# Nanobody swaps against a RepB replication initiator

A loop proline is the most distinctive residue of this site on the target, a RepB family plasmid replication initiator protein. The site also takes in helices and strands. All structures here were computer models, and the binding effects were predicted from those interfaces rather than measured.

Target sequence: MVDINQLNNIFNATVASNKKPERILIGYKLYAELMKDRRFFEEVVGSAMNPSKRTYNNIKIKVTQDESQLEVKYSG

Starting nanobody: QLQLVESGGGLVQPGGSLRLSCEASGFPISGYFAYWYRQAPGKQRELVAFIDLDGSPRYADSVKGRFTISRDNAKNTVYLQMNSLRPEDTAIYYCVTEDFSGPEMIYYWGKGTPVTVSS

The two are predicted to dock like this:
């Protein structure tokens, strides 16, 4: 069971490793579960009306067809 | 041709009600995220309401208890029932959906339907 704390832990670990997050990949079923969390929902839907431009922690989200994917992509 | 068409806006007195409709064409609305946003003249767009894949709704604090979002899969339509309308609800209302049915995520939005709340 993945929640917003797990997402935040991955994000923080990426930043702590001196890597710059560029994109968050979230599977569509996991995205639906995260949207039930008020903190995630308010930040994400408030960031843009166009779903393809939405962000979390100022990092662009890509919702994917891999139902439960959760990755933070970064530059080296 | 894939599109969303909003309707049901108009002029209403404070305290009145309107029901907005967002009808999808060219794709099924079932099992999709749907959103209502609004934008008053000179203001930023703001979220009004959201309905998730299982039909669970969420609302902006400013409209909780007054607005209800719903989805009718048989009519391929998302609704926003707006009760106890106030002058500050005056805006153009936009419907947005997320399509999960294909290999890529596809997003649609309409041209908006204007709502004016004035005495």
């Amino acid at each position: 069971m993945v929640d917003i704390n797990q997402l935040n832990n991955i994000f923080n670990a990426t930043v702590a490793s001196n890597k710059k997050p560029e994109r968050i990949l979230i599977g569509y079923k996991l995205y639906a579960e995260l949207m039930k969390d008020r903190r995630f929902f308010e930040e994400v839907v408030g960031s843009a009306m166009n779903p393809s431009k939405r962000t979390y922690n100022n990092i662009k989200i890509k919702v994917t067809q891999d139902e439960s994917q959760l990755e933070v992509k970064y530059s080296g | 041709q894939l599109q969303l068409v909003e309707s049901g806006g108009g002029l209403v007195q404070p305290g009145g009600s309107l029901r907005l409709s967002c009808e999808a064409s060219g794709f099924p609305i079932s099992g999709y995220f749907a959103y209502w946003y609004r934008q008053a003249p000179g203001k930023q767009r703001e979220l009004v309401a959201f309905i998730d894949l299982d039909g669970s709704p969420r609302y902006a604090d400013s409209v909780k208890g007054r607005f209800t979002i719903s989805r009718d899969n048989a009519k391929n339509t998302v609704y926003l029932q707006m009760n106890s309308l106030r002058p500050e609800d005056t805006a153009i209302y936009y419907c947005v959906t997320e399509d999960f049915s294909g290999p890529e995520m596809i997003y649609y939005w309409g041209k908006g339907t204007p709502v004016t709340v004035s005495s």

Numbering runs sequentially along each chain, not by antibody convention. Every swap was made in the nanobody and compared with the parent, meaning the best design so far. Swaps carried forward only when a variant became the new parent.

## Trial 1: p.Arg58Tyr + p.Ile106Leu

Tyrosine at 58 in CDR2, with leucine at 106 in CDR3, weakened the modelled interaction. Neither parent nor variant had a reliable placement on the target, so contacts could not explain why.

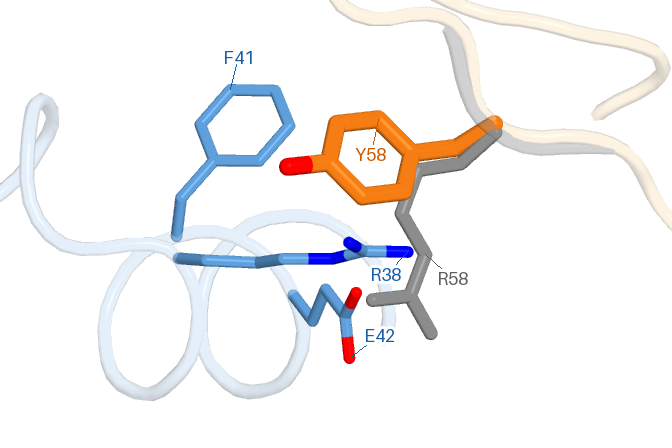
The p.Arg58Tyr swap (old side chain gray, new orange) near target Arg38, Phe41 and Glu42 (blue), with the parent overlaid on the variant's pose. These views use one predicted model apiece and draw its polar contacts as dashes; the text follows the consensus of the predictions, so the two can differ.

## Trial 2: p.Phe33Arg + p.Glu98His

The modelled interaction also weakened with arginine at 33 and histidine at 98. The pair removed a CDR1 aromatic ring and a CDR3 negative charge, but the binding geometry remained uncertain.

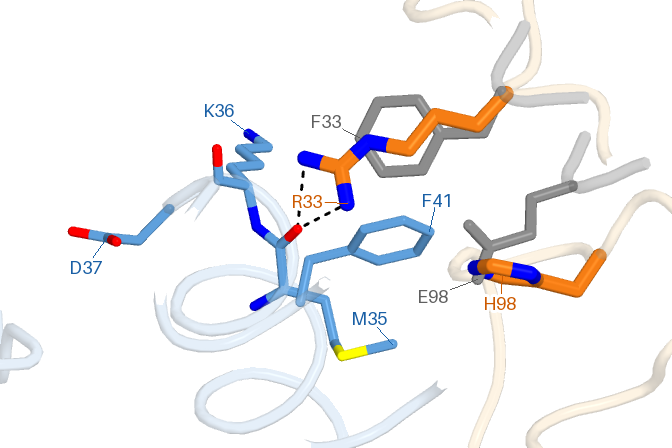
The p.Phe33Arg + p.Glu98His swaps near target Met35, Lys36, Asp37 and Phe41, with the parent overlaid on the variant's pose.

## Trial 3: p.Val96Pro + p.Pro103Ser

Adding one CDR3 proline and removing another gave a weaker predicted interaction. Proline restricts the backbone, so the loop may have changed shape, though no dependable pose supported that idea.

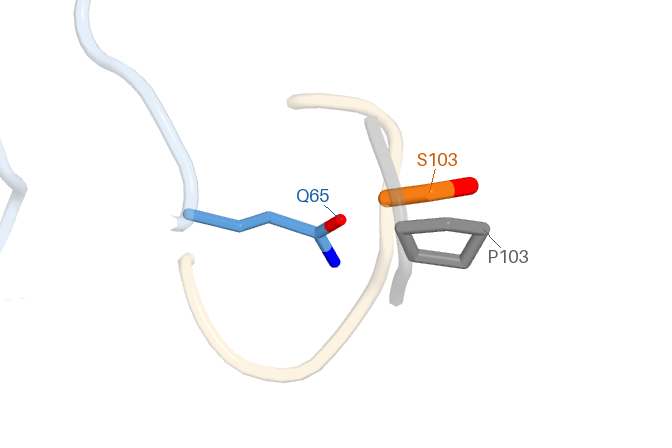
The p.Pro103Ser swap beside target Gln65.

## Trial 4: p.Glu98Tyr

Tyrosine at 98 left the modelled interaction weaker. This suggested that the acid was useful, but the complex was too uncertain to identify a partner.

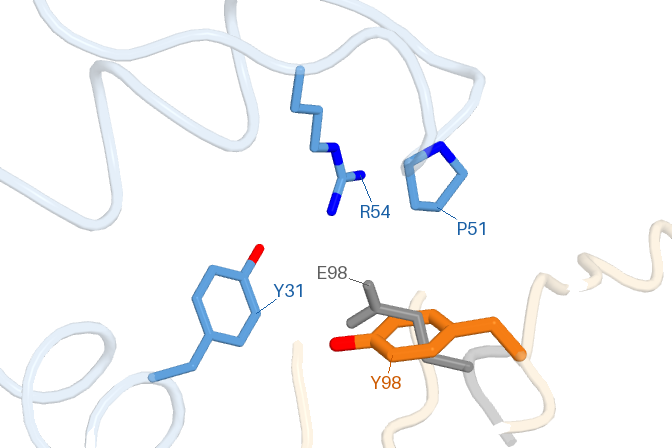
The p.Glu98Tyr swap with target Tyr31, Pro51 and Arg54.

## Trial 5: p.Met105Asn

With asparagine at 105, the modelled interaction became far stronger, and this variant became the parent. The nanobody now had a well-defined pose, in which its Asn105 hydrogen-bonded to target Lys62 and the backbone of target Val63. A short amide can pair with exposed polar groups on a strand in a way methionine cannot, which probably helped anchor CDR3.

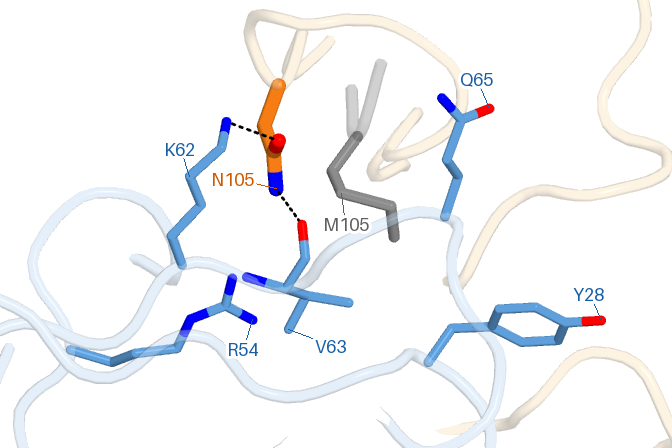
The p.Met105Asn swap among target Tyr28, Arg54, Lys62, Val63 and Gln65.

## Trial 6: p.Phe100His

Histidine at 100 weakened the predicted interaction. Like phenylalanine, it rested against target Tyr28 and Val63, but its backbone no longer bonded to that of target Gln65. Nanobody Asn105 traded its bond to target Lys62 for one to Arg54, and nanobody Arg45 lost its bond to the target's Met49 backbone. The smaller, more polar ring probably suited this hydrophobic patch less well.

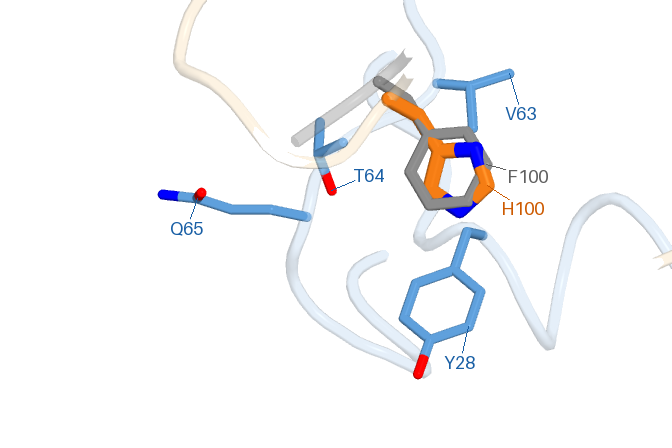
The p.Phe100His swap against target Tyr28, Val63, Thr64 and Gln65.

## Trial 7: p.Tyr107Phe

Removing the hydroxyl at 107 left the modelled interaction about the same, so the parent stayed. This CDR3 ring still lay against target Pro51 and Ser52 but lost its hydrogen bond to target Arg54. Nanobody Asn105 picked up a bond to that arginine, perhaps compensating, while some other contacts with target Met49 and Pro51 disappeared.

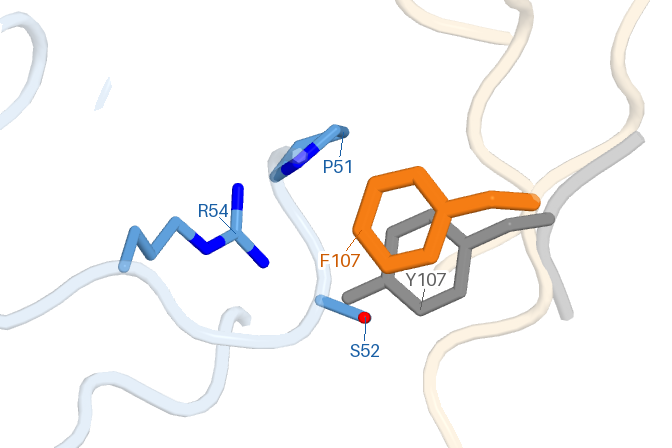
The p.Tyr107Phe swap beside target Pro51, Ser52 and Arg54.

## Trial 8: p.Phe50Leu + p.Ser101Asn

Leucine at 50 plus asparagine at 101 made the predicted interaction far weaker, and the pose became unreliable. In the parent, Phe50 of CDR2 had pressed against target Tyr31 and Met35, whereas nanobody Ser101 only grazed target Gln65. Losing the ring seemed the likelier cause, but neither swap was tested alone.

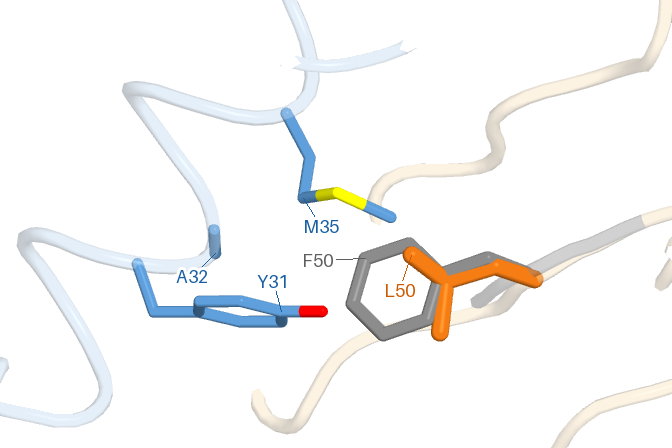
The p.Phe50Leu swap near target Tyr31, Ala32 and Met35, overlaid on the parent's pose.

## Trial 9: p.Arg58Leu + p.Phe100Ser

A far weaker modelled interaction followed from leucine at 58 and serine at 100, with no trustworthy placement. Nanobody Arg58 had lain along target Met35, Lys36 and Phe41, bonding to the backbones of the first two. Nanobody Phe100 had covered target Tyr28 and Val63, so the pair altered separate patches at once.

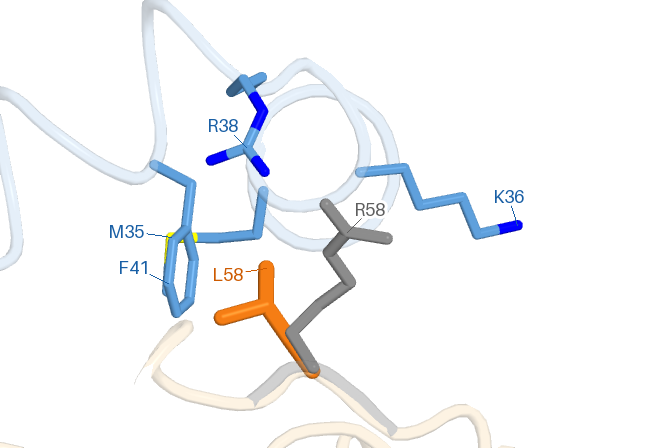
The p.Arg58Leu swap near target Met35, Lys36, Arg38 and Phe41, overlaid on the parent's pose.

## Trial 10: p.Arg58Ala

Trimming 58 to alanine made little difference to the predicted interaction, and the parent was retained. Alanine still touched target Met35 and Phe41 without arginine's hydrogen bonds, while nanobody Ser56 gained a bond to target Lys36. Nanobody Phe100 lost its backbone bond to target Gln65, suggesting that this bond alone did not explain trial 6.

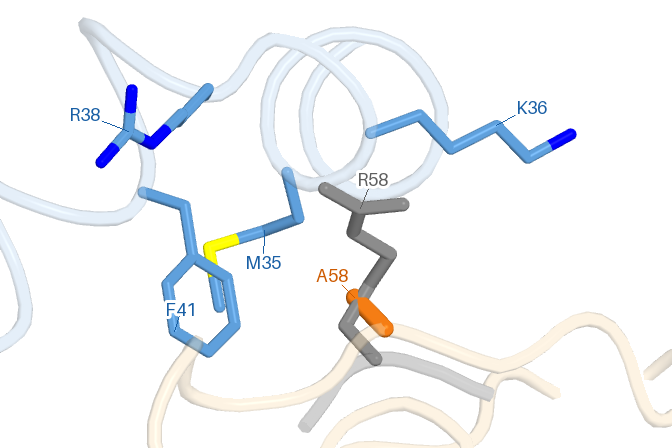
The p.Arg58Ala swap with target Met35, Lys36, Arg38 and Phe41.

## Trial 11: p.Phe100Thr

Threonine at 100 weakened the modelled interaction sharply and left the pose uncertain. It was probably too small and polar to replace the ring against target Tyr28 and Val63. By extension, serine here might have been enough to cause the loss in trial 9.

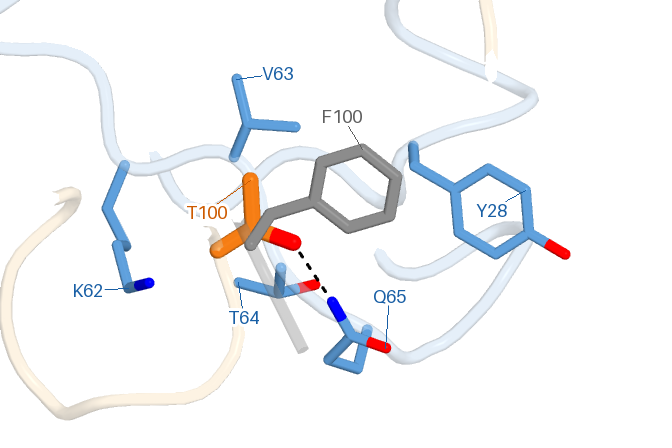
The p.Phe100Thr swap among target Tyr28, Lys62, Val63, Thr64 and Gln65.

## Trial 12: p.Phe33Ser

The predicted interaction became much weaker with serine at 33. The parent's phenylalanine had bridged the target's helical Tyr28, Tyr31 and Ala32 and its strand residue Val63. No reliable pose remained, plausibly because serine left that hydrophobic space unfilled.

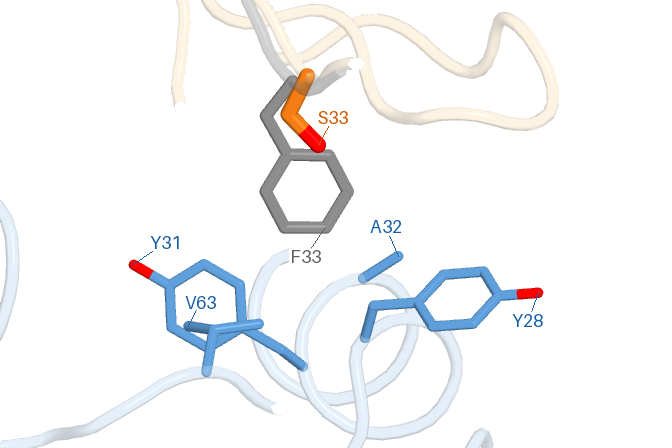
The p.Phe33Ser swap facing target Tyr28, Tyr31, Ala32 and Val63.

## Trial 13: p.Phe33Ile

Isoleucine at 33 also gave a far weaker modelled interaction and no dependable placement. Hydrophobicity alone was apparently insufficient: the target's Tyr28 and Tyr31 seemed to favor a broad, flat ring over a branched chain.

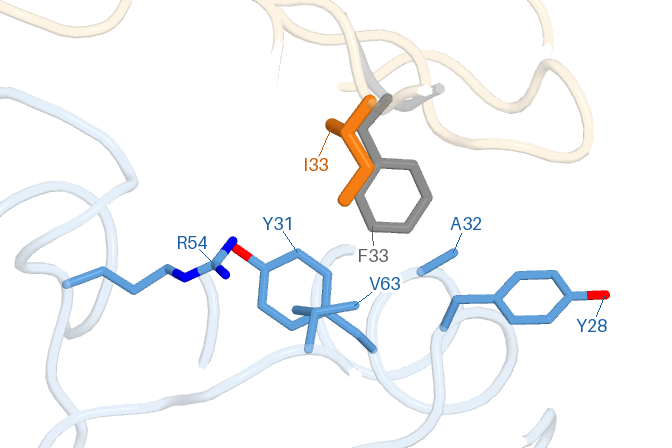
The p.Phe33Ile swap near target Tyr28, Tyr31, Ala32, Arg54 and Val63, overlaid on the parent's pose.

## Trial 14: p.Arg58Ala + p.Tyr107Phe

Together, alanine at 58 and phenylalanine at 107 strengthened the modelled interaction, and both carried forward. Each position lost its hydrogen bonding, but Ala58 kept contact with target Met35 and Phe41, and Phe107 with target Pro51 and Ser52.

Elsewhere in the nanobody, Tyr35 gained a hydrogen bond to target Tyr31, Ser56 bonded to target Lys36, and Ala60 met target Phe41, while Tyr35 and Tyr37 lost some packing on the target loop. Since each swap had been neutral alone, a small resettling of the interface may have produced the gain.

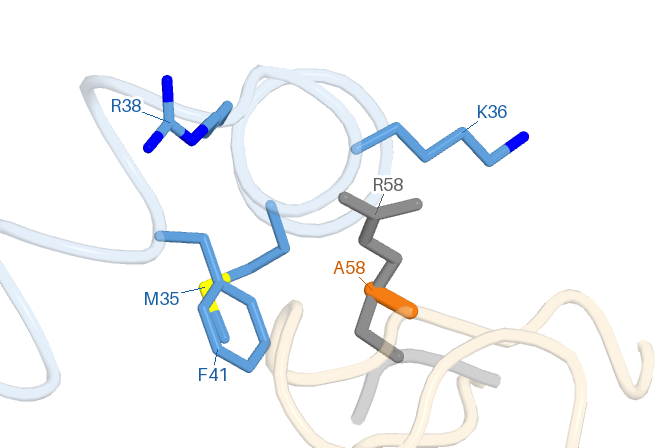
The p.Arg58Ala swap beside target Met35, Lys36, Arg38 and Phe41.

## Trial 15: p.Asp54Val + p.Glu98Trp

Replacing the acids at 54 and 98 with valine and tryptophan greatly weakened the predicted interaction, leaving the pose in doubt. Nanobody Asp54 had only brushed target Lys29, but nanobody Glu98 had formed a salt bridge with target Arg54. Exchanging that charge pair for bulk was the likelier problem, consistent with trial 4, though the paired swaps could not prove it.

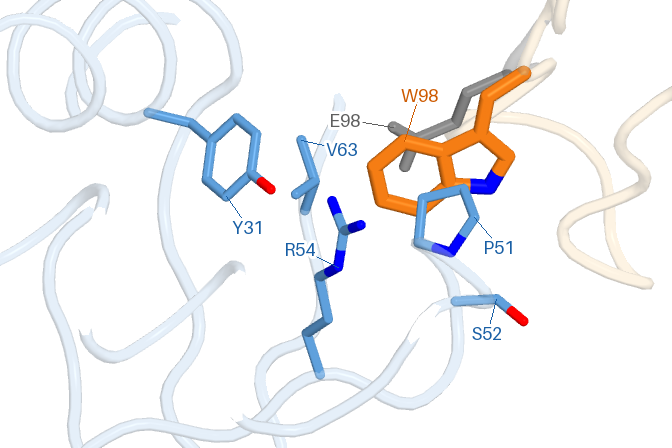
The p.Glu98Trp swap among target Tyr31, Pro51, Ser52, Arg54 and Val63.

## Trial 16: p.Phe107Ser

Serine at 107 made the modelled interaction stronger, giving a new parent. Where phenylalanine had leaned on target Pro51 and Ser52, serine hydrogen-bonded to target Asn50 and Ser52, with both backbones taking part. Nanobody Tyr35 and Val96 now covered the proline. A small polar residue could apparently approach this loop's bonding groups more closely than either aromatic residue.

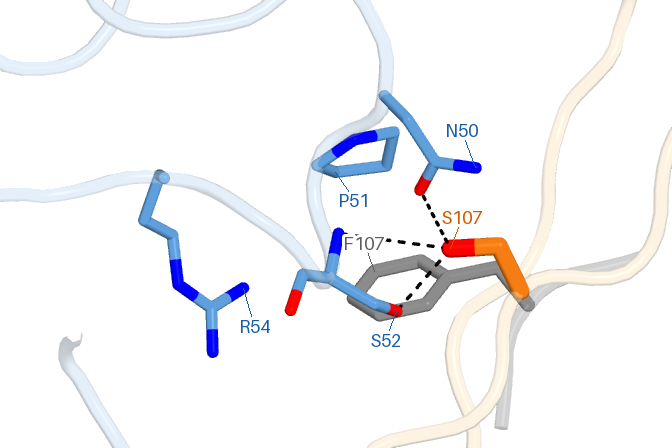
The p.Phe107Ser swap with target Asn50, Pro51, Ser52 and Arg54.

## Trial 17: p.Ser56Glu + p.Ala58Trp

Glutamate at 56 with tryptophan at 58 weakened the predicted interaction. Glu56 lost serine's bond to target Lys36 and found no steady partner, although Trp58 contacted target Met35, Lys36 and Phe41. Nanobody Phe33, Leu47 and Phe50 each lost some packing, and nanobody Asp54 gained contact with target Tyr28 but approached the like-charged target Glu67. The added bulk may have displaced the interface.

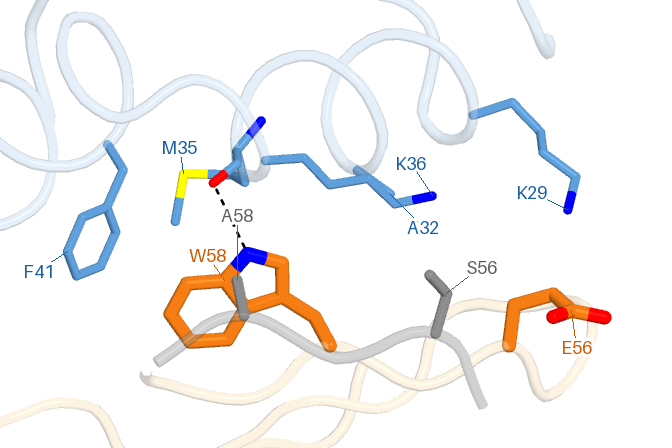
The p.Ser56Glu + p.Ala58Trp swaps near target Lys29, Ala32, Met35, Lys36 and Phe41.

## What this target wants from a binder

The best design came from trial 16 and carried p.Arg58Ala + p.Met105Asn + p.Tyr107Ser. Its modelled interaction was far stronger than the starting nanobody's, with a well-defined interface.

Final sequence: QLQLVESGGGLVQPGGSLRLSCEASGFPISGYFAYWYRQAPGKQRELVAFIDLDGSPAYADSVKGRFTISRDNAKNTVYLQMNSLRPEDTAIYYCVTEDFSGPENISYWGKGTPVTVSS

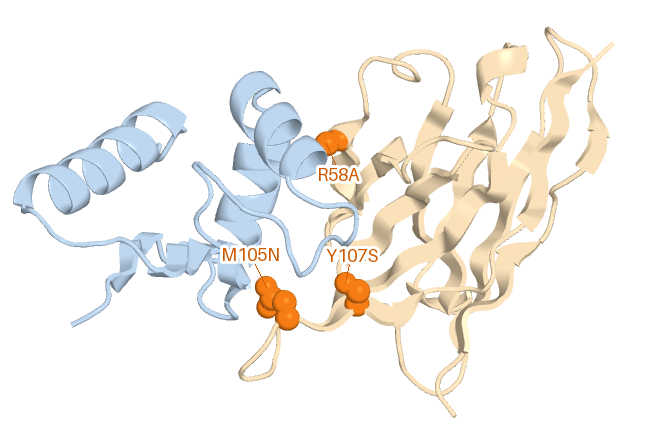
The whole final complex, with the target pale blue, the nanobody pale orange and side chains that differ from the start as orange spheres.

The predictions favored phenylalanines at nanobody positions 33 and 100, over target Tyr28 and Val63, and probably at 50, against target Tyr31, Ala32 and Met35. Around that core they favored polar CDR3 residues: Glu98 for target Arg54, Asn105 for the target's Val63 backbone, and Ser107 for the residues flanking target Pro51.

Alanine sufficed at nanobody position 58, with nearby Ser56 bonding to target Lys36. The framework also made contacts that no swap tested, including Leu47 against target Phe41 and Val45, and Tyr37 and Trp109 against target Pro51.

The models argued against smaller or more polar replacements for the core rings, aromatic residues at 98, methionine at 105, and enlarging 56 and 58 together.